Shaping a minibinder for the CHD5 helicase domain

A surface that mixes greasy side chains with charges and exposed backbone poses an awkward chemical problem: a binder must cover the hydrophobic parts without leaving polar groups buried and unpaired. Here that surface belongs to the helicase ATP-binding domain of human chromodomain-helicase-DNA-binding protein 5 (CHD5), and the binder is a helical protein of 93 residues. All the structures and binding outcomes below are computed, with nothing measured.

The target sequence is: RFSWAQGTDTILADEMGLGKTVQTIVFLYSLYKEGHSKGPYLVSAPLSTIINWEREFEMWAPDFYVVTYTGDKESRSVIRENEFSFEDNAIRSGKKVFRMKKEVQIKFHVLLTSYELITIDQAILGSIEWACLVVDEAHRLKNNQSKFFRVLNSYKIDYKLLLTGTPLQNNLEELFHLLNFLTPE

The starting binder is: SKMKREIKEFERDLKSFDENPTKISKKLLRFLEKMAKENEHKMSEEQKELIEYYLFRIEFAISNFENGYYPEDELDFVKSVIRVVIEAYKAKQ

A model of the two together, with the target as the first chain:
């Protein structure tokens, strides 16, 4: 059984050839089964890889109720009606405001969605208290990184977990110049 | 000075980072948060967004470490930021 403490298990997982997707699923499942977390878990990934996440969850954590939250506005509305529990008549500054009912449980353990929908449906997804956030292949966010991270700051997330931490190499020079500017002589 | 001492500590921390990544990353986060707060009036909106991005990104790394997850990319990221902090200070001296 894998243990993530002290980094030794990362080396063993690499030797077994298990991908980062599988390692993450096993991690989330162990949190849930060992009682460290009740979920729900949010997984944000490129749209092109979401089907692979679905298959890996079915294989490695078949007990998880996994909802794939994608598609056009109408498709997403149907998913919300079937899988989420919101007050239908909440209005604040527009036609609809989504908020979780006080004692309502969401039906799923895992929500799989795309980066764009994290931003587009911020009001809806931000109303849920997430036990863990997983961001897959974050380097693909190039044009939207600043907005994406600002939106994530509005989310209620107990743990933040990043599958790929590929450095933002071009930004380190900008950080250097900023810090040098702010440093006293 | 106080900053000179902090930089010397970061130099030592960098050498042993992998032994205490959570503690050192939190120290880095607090250092950058303080620097950003004390100099808020000197920064453009773009510069504020840049430093806020790194603060948030370091928080991600800390969250991974607190959960017992130590991906090499996250360790390398935080070490790179520490090096930039050190280098930016030394370049001003």
């Amino acid at each position: 059984r894998f243990s993530w403490a002290q980094g030794t298990d990362t080396i063993l997982a690499d030797e077994m050839g298990l991908g980062k997707t599988v390692q993450t699923i096993v991690f989330l499942y162990s949190l849930y089964k060992e009682g460290h977390s009740k979920g729900p878990y949010l997984v944000s990934a490129p749209l092109s890889t979401i089907i692979n996440w679905e298959r890996e969850f079915e294989m490695w954590a078949p007990d998880f109720y996994v909802v794939t939250y994608t598609g056009d506005k109408e498709s997403r509305s149907v998913i919300r009606e079937n899988e989420f529990s919101f007050e239908d008549n909440a209005i604040r500054s527009g036609k609809k405001v989504f908020r979780m009912k006080k004692e309502v449980q969401i039906k799923f353990h895992v929500l799989l969605t795309s980066y764009e929908l994290i931003t587009i449906d911020q009001a809806i997804l931000g109303s849920i208290e997430w036990a863990c956030l997983v961001v897959d292949e974050a380097h693909r966010l190039k044009n939207n990184q600043s907005k994406f991270f600002r939106v994530l700051n509005s989310y209620k997330i107990d743990y933040k977990l990043l599958l790929t931490g590929t450095p933002l190499q071009n930004n380190l020079e900008e950080l250097f110049h900023l810090l040098n500017f702010l440093t006293p002589e | 000075s106080k900053m000179k001492r902090e930089i010397k500590e970061f130099e030592r921390d960098l050498k042993s980072f992998d032994e205490n990544p959570t503690k050192i990353s939190k120290k880095l986060l607090r250092f950058l948060e303080k620097m950003a707060k004390e100099n808020e009036h000197k920064m453009s909106e773009e510069q504020k967004e840049l430093i806020e991005y790194y603060l948030f990104r370091i928080e991600f790394a800390i969250s991974n470490f607190e959960n017992g997850y130590y991906p090499e990319d996250e360790l390398d990221f935080v070490k790179s930021v520490i090096r930039v902090v050190i280098e930016a200070y030394k370049a001003k001296q």

Each variant is built on the running best and compared with it. Replacements are always in the binder.

What does Phe60→Tyr do on helix 3, where the phenylalanine lies against target Leu133, Val135, Phe149 and Lys160 through Leu162? It is predicted to impair binding. The binder shifts, and the tyrosine hydrogen-bonds to target Asp9 while leaving Leu133 and Val135. Its hydroxyl probably suits this greasy patch poorly.

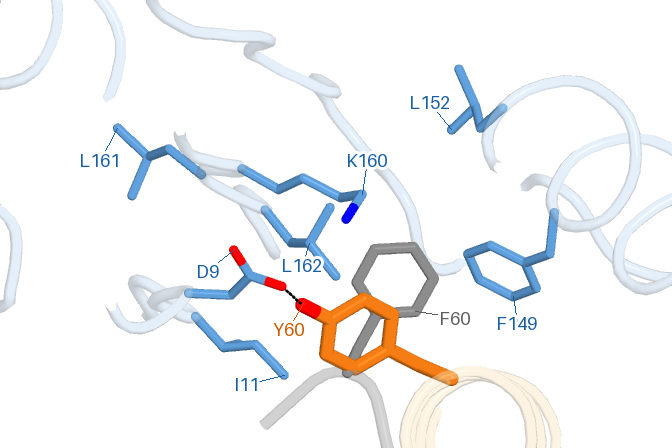
Phe60→Tyr near target Asp9, Phe149 and Leu162, with the old side chain gray, the new one orange and target residues blue. The close-ups each come from a single predicted structure, whose polar contacts are dashed; the text goes by what most predictions agree on, which may be fewer bonds.

How about Phe60→Pro together with Arg57→Thr, which removes an arginine touching target Leu162 and Gly165? Predicted binding is about the same, so the start remains the running best. Proline touches target Leu162, and threonine grazes Gln145. New contacts elsewhere, including a hydrogen bond from binder Tyr69 to target Thr24, may offset the lost packing.

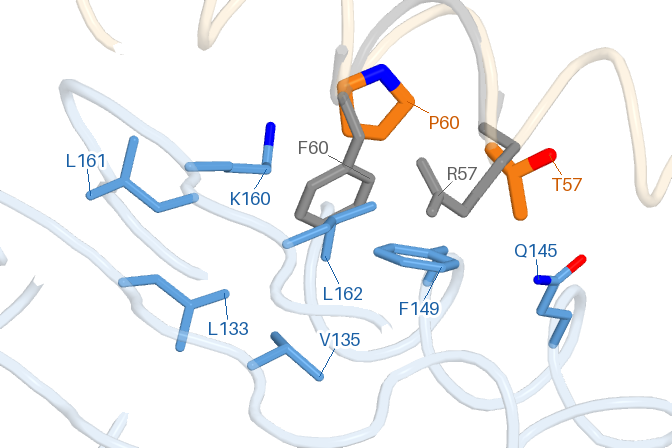
Phe60→Pro and Arg57→Thr beside target Gln145, Phe149 and Leu162.

And if Phe60→Ile alone puts a branched side chain into that same patch? The modelled interface is neither better nor worse. Of the ring's target partners, isoleucine keeps only Leu162, suggesting that an aromatic group is dispensable here.

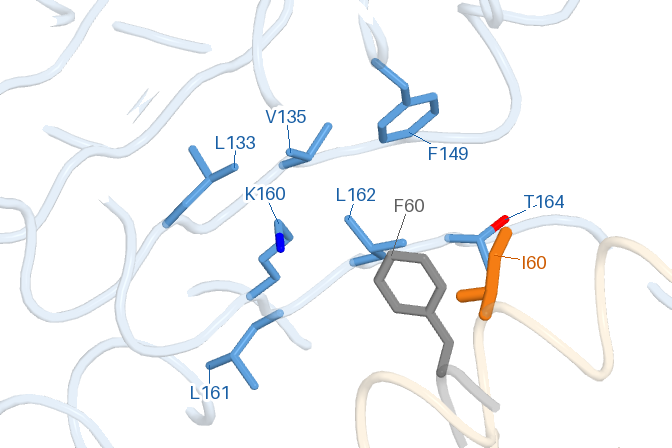
Phe60→Ile among target Val135, Phe149 and Leu162.

What follows from Tyr69→His, at a loop residue resting on target Leu161? This variant is expected to be a stronger binder and becomes the running best. In a shifted pose, histidine meets target Phe2, Trp4 and Tyr159 and hydrogen-bonds to both the backbone and side chain of Asp158. The compact polar ring plausibly anchors the loop.

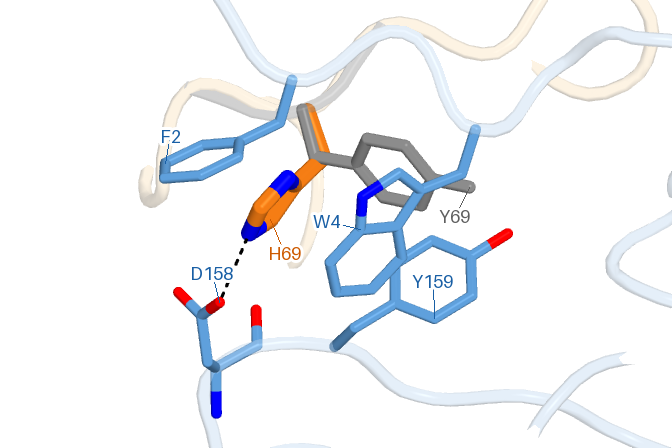
Tyr69→His with target Phe2, Trp4, Asp158 and Tyr159, the old binder overlaid on the new pose.

Binder Ser63 now hydrogen-bonds to target Lys160, and Pro71 sits against target Ala5 and Tyr159, so how do Ser63→Ala and Pro71→Ile fare? The pair brings a predicted loss. Alanine touches Lys160 without the hydrogen bond, while isoleucine meets target Phe2 and Tyr159. Either the missing hydroxyl or a looser loop could be responsible.

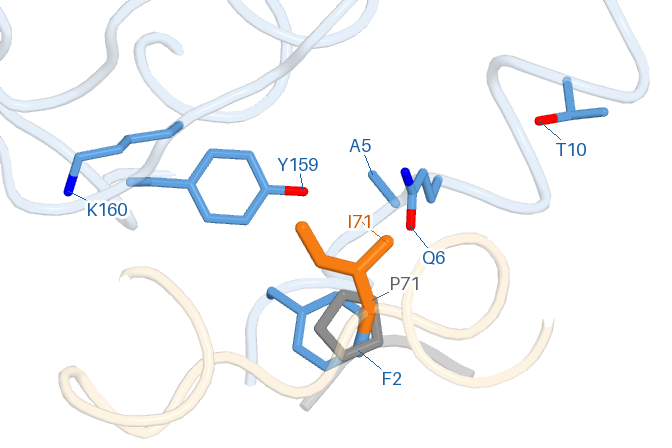
Pro71→Ile near target Phe2, Ala5 and Tyr159.

What happens with Arg57→Ser and Phe60→Gln, replacing two residues that share target Leu162? The variant is predicted to bind far more weakly. Serine hardly reaches Leu162, and although glutamine bonds to its backbone, binder Ser63 and Asn64 lose their hydrogen bonds to target Lys160. A polar amide in the hydrophobic patch is a likely cause, though the replacements are not tested separately.

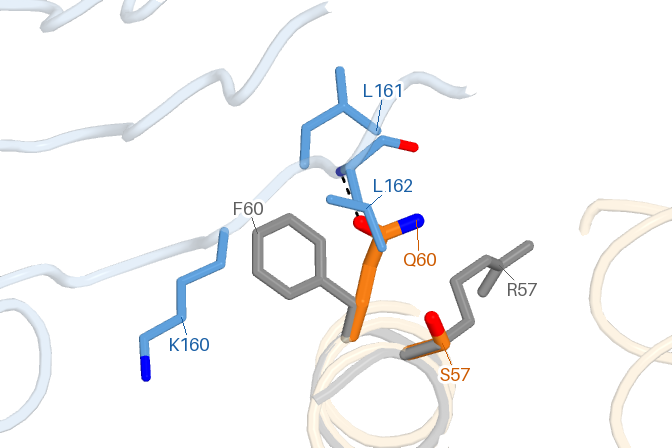
Phe60→Gln and Arg57→Ser along target Lys160, Leu161 and Leu162, the old binder overlaid on the new pose.

Binder Asn64 touches target Tyr159 and hydrogen-bonds to the Lys160 backbone, so what comes of Asn64→Phe? The modelled interface deteriorates sharply. The ring contacts Lys160 without that bond, and binder Asn67 loses its own bond to the backbone of target Asp158. This stretch of target backbone appears to need a polar partner.

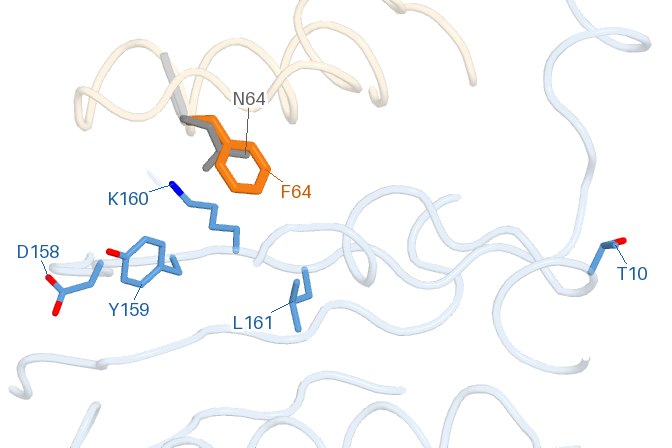
Asn64→Phe beside target Asp158, Tyr159 and Lys160.

On helix 4, what is the effect of Val84→Trp and Ala88→Leu, where the old residues together cover target Leu172, Leu175, Phe176, Leu179 and Asn180? A weaker binder is expected. Tryptophan trades Leu175 for target Glu173, and the backbone hydrogen bond from position 88 to Asn180 disappears. The added bulk may keep the helices from sitting snugly together.

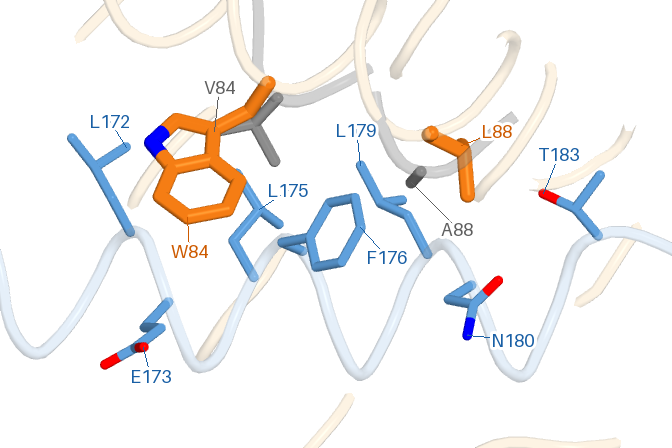
Val84→Trp and Ala88→Leu facing target Leu172, Phe176 and Asn180.

Does Tyr70→Pro matter, given that this loop tyrosine only brushes target Arg1? It is predicted to impair binding. Proline finds no lasting target contact, and binder Asn67 loses a hydrogen bond to the backbone of target Ile157. Proline's restricted geometry may distort the loop.

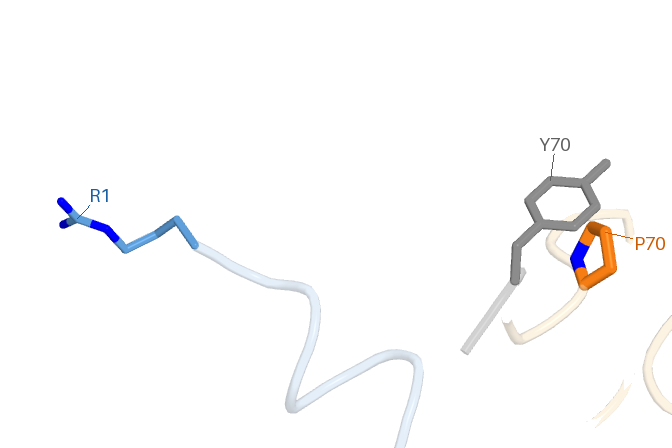
Tyr70→Pro near target Arg1.

What about Asn64→Leu, which replaces the amide bonded to target Lys160 with a hydrocarbon of similar size? The predicted loss is large. Leucine touches target Lys160 and Leu161, but the pose moves and binder Ser63 lets go of Lys160. Taken with the phenylalanine result, this points to hydrogen bonding as the asparagine's main contribution.

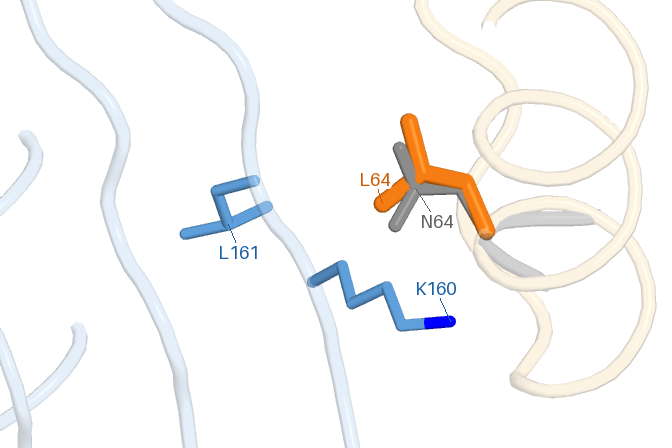
Asn64→Leu with target Lys160 and Leu161, the old binder overlaid on the new pose.

Binder Met35 and Asn39 touch target Leu182, while Tyr54 bonds to the backbone of target Asn171 and Leu172, so what do Met35→Phe, Asn39→Ile and Tyr54→Phe do together? The modelled interface improves slightly, and all three enter the running best. Phe35 reaches target Leu179, Ile39 keeps Leu182, and Phe54 stays against target Asn171, Leu172 and Leu175 without the hydroxyl. Greasier side chains may suit this leucine-rich helix, but none can be credited alone.

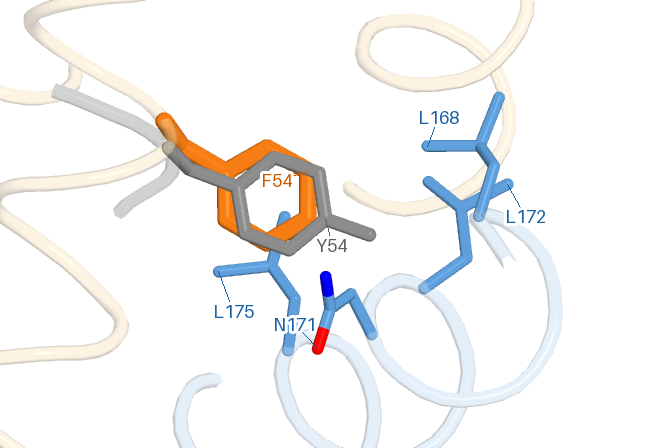
Tyr54→Phe against target Asn171, Leu172 and Leu175.

How does the design respond to Phe60→Asp in the hydrophobic patch, Asn64→Phe at the target Lys160 backbone, and Val81→Leu, where valine skims target Leu172 and Leu175? It is expected to be a far weaker binder. No reliable bound arrangement emerges, so there are no contacts to interpret. Burying a charge probably compounds the predicted harm already seen with Asn64→Phe.

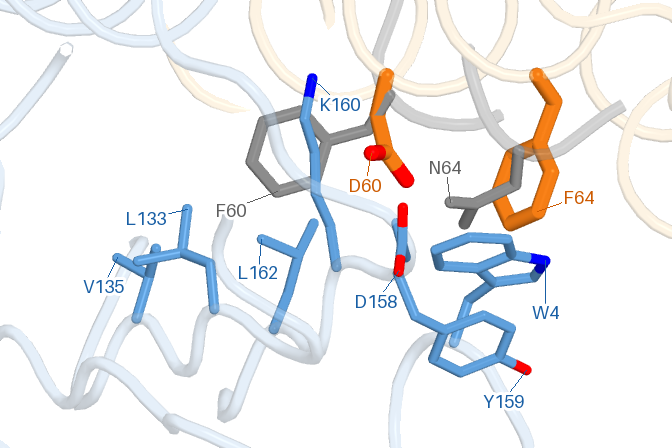
Phe60→Asp and Asn64→Phe with target Val135, Tyr159, Lys160 and Leu162.

What of Phe60→Met, with the ring currently against target Val135, Leu152, Lys160 and Leu162? Predicted binding holds level, and phenylalanine stays. Methionine contacts target Phe149, Lys160 and Leu162, consistent with a patch that accepts several nonpolar shapes.

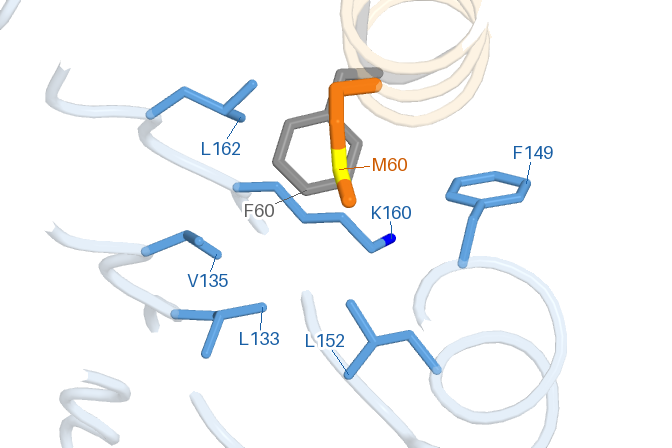
Phe60→Met among target Phe149, Lys160 and Leu162.

What results from Glu49→Leu, Phe77→Val and Lys92→Asn, whose original side chains lie by target Lys142, Leu168 and Asn180, respectively? The variant is predicted to bind more weakly. Leucine makes only glancing contacts, valine retains Leu168, and asparagine hydrogen-bonds to target Asn180 and Thr183. Removing an acid near Lys142 or shrinking the phenylalanine might explain it.

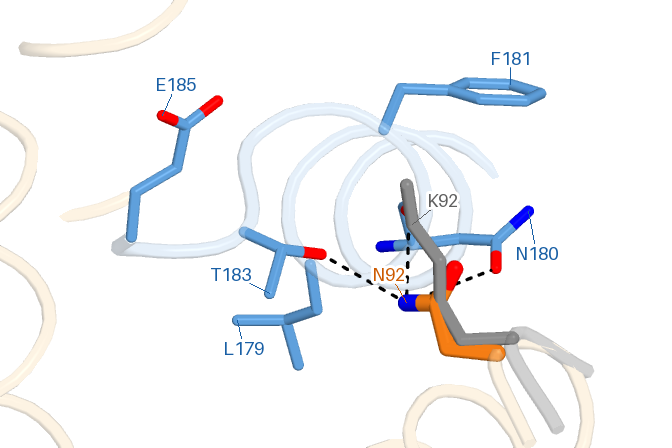
Lys92→Asn near target Asn180, Thr183 and Glu185.

Where do Arg57→Ala and Ser80→Asp lead, when arginine touches target Leu162 and serine touches Leu172? They lead to a predicted loss. Aspartate adds a hydrogen bond to target Gln169, but alanine scarcely reaches Leu162. Reduced packing, or a charge beside Leu172, could outweigh the new bond.

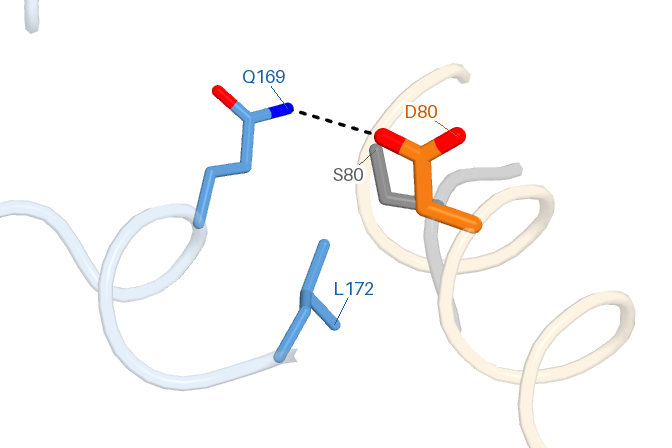
Ser80→Asp beside target Gln169 and Leu172.

Binder Glu59 has no stable target partner and Asp73 rests on target Leu12, so what do Glu59→Met and Asp73→Ser change? They are predicted to improve binding, and both join the running best. Methionine reaches target Phe149, while serine hydrogen-bonds to target Asp9 through its backbone and side chain. The gain may reflect added hydrophobic contact, removal of an acid near Asp9, or both.

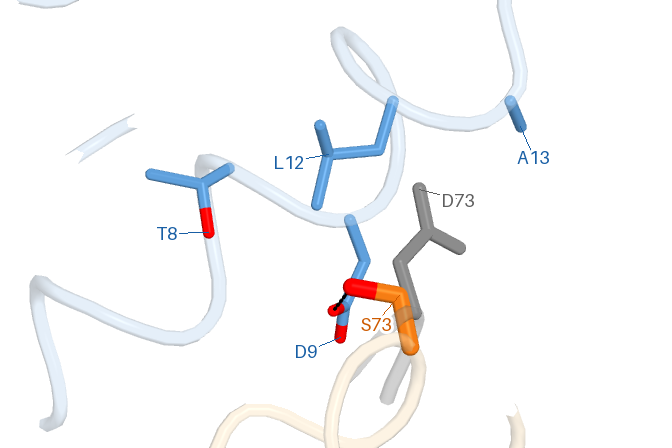
Asp73→Ser with target Asp9 and Leu12.

How does Lys92→Tyr fare, replacing a lysine bonded to the backbone of target Asn180 and Thr183? There is no clear predicted change, and lysine stays. Tyrosine touches Thr183 without those bonds, while helix 2 gains contacts with target Pro184 that may compensate.

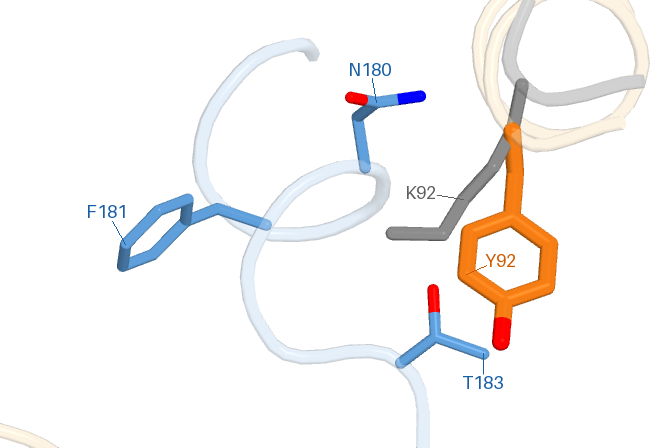
Lys92→Tyr near target Asn180, Phe181 and Thr183.

What about Phe35→Leu, Gln47→Asp and Glu72→Lys, where phenylalanine covers target Leu179, Leu182 and Thr183, glutamine touches Leu178, and the glutamate's backbone bonds to Asp9? Binding is predicted to be much the same, so none is kept. Leucine retains only Thr183, but the Leu178 contact and Asp9 bond persist, the latter presumably because it needs no particular side chain.

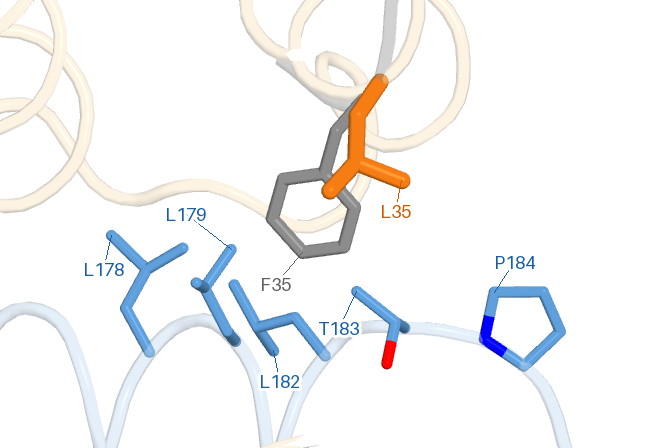
Phe35→Leu beside target Leu179, Leu182 and Thr183.

The overall best design carries Met35→Phe, Asn39→Ile, Tyr54→Phe, Glu59→Met, Tyr69→His and Asp73→Ser. It is predicted to bind far more tightly than the start, and its interface is modelled with confidence.

Its sequence is: SKMKREIKEFERDLKSFDENPTKISKKLLRFLEKFAKEIEHKMSEEQKELIEYFLFRIMFAISNFENGHYPESELDFVKSVIRVVIEAYKAKQ

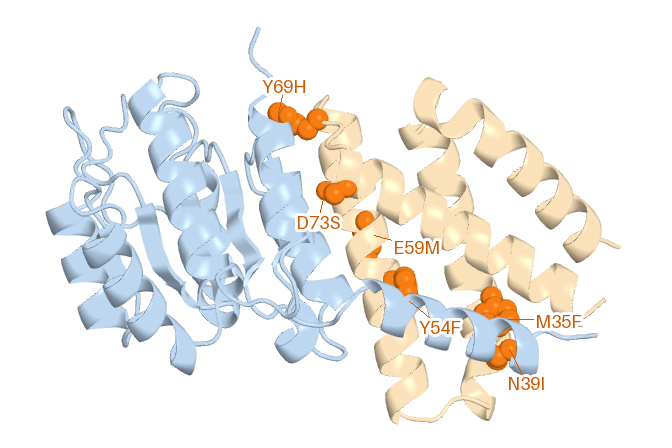
The final complex, with the target pale blue, the binder pale orange and side chains that differ from the start as orange spheres.

The predictions favor a hydrophobic center on helix 3, with binder Phe56, Met59 and Phe60 gathered around target Phe149. Position 60 accepts isoleucine or methionine, whereas every variant with a polar group there fares worse. Along the target helix from Leu172 to Leu182, they favor nonpolar binder residues at 35, 39 and 54, modestly and as a set, with Val84 and Ala88 kept small.

Beside that center, they favor compact hydrogen-bonding residues: binder Asn64 for the target Lys160 backbone, His69 for target Asp158 and, on the evidence of paired replacements, Ser63 for target Lys160 and Ser73 for target Asp9. The changes to avoid, by these predictions, are a hydrophobic residue at 64, polarity at 60, proline at 70, and added bulk at 84 and 88 together.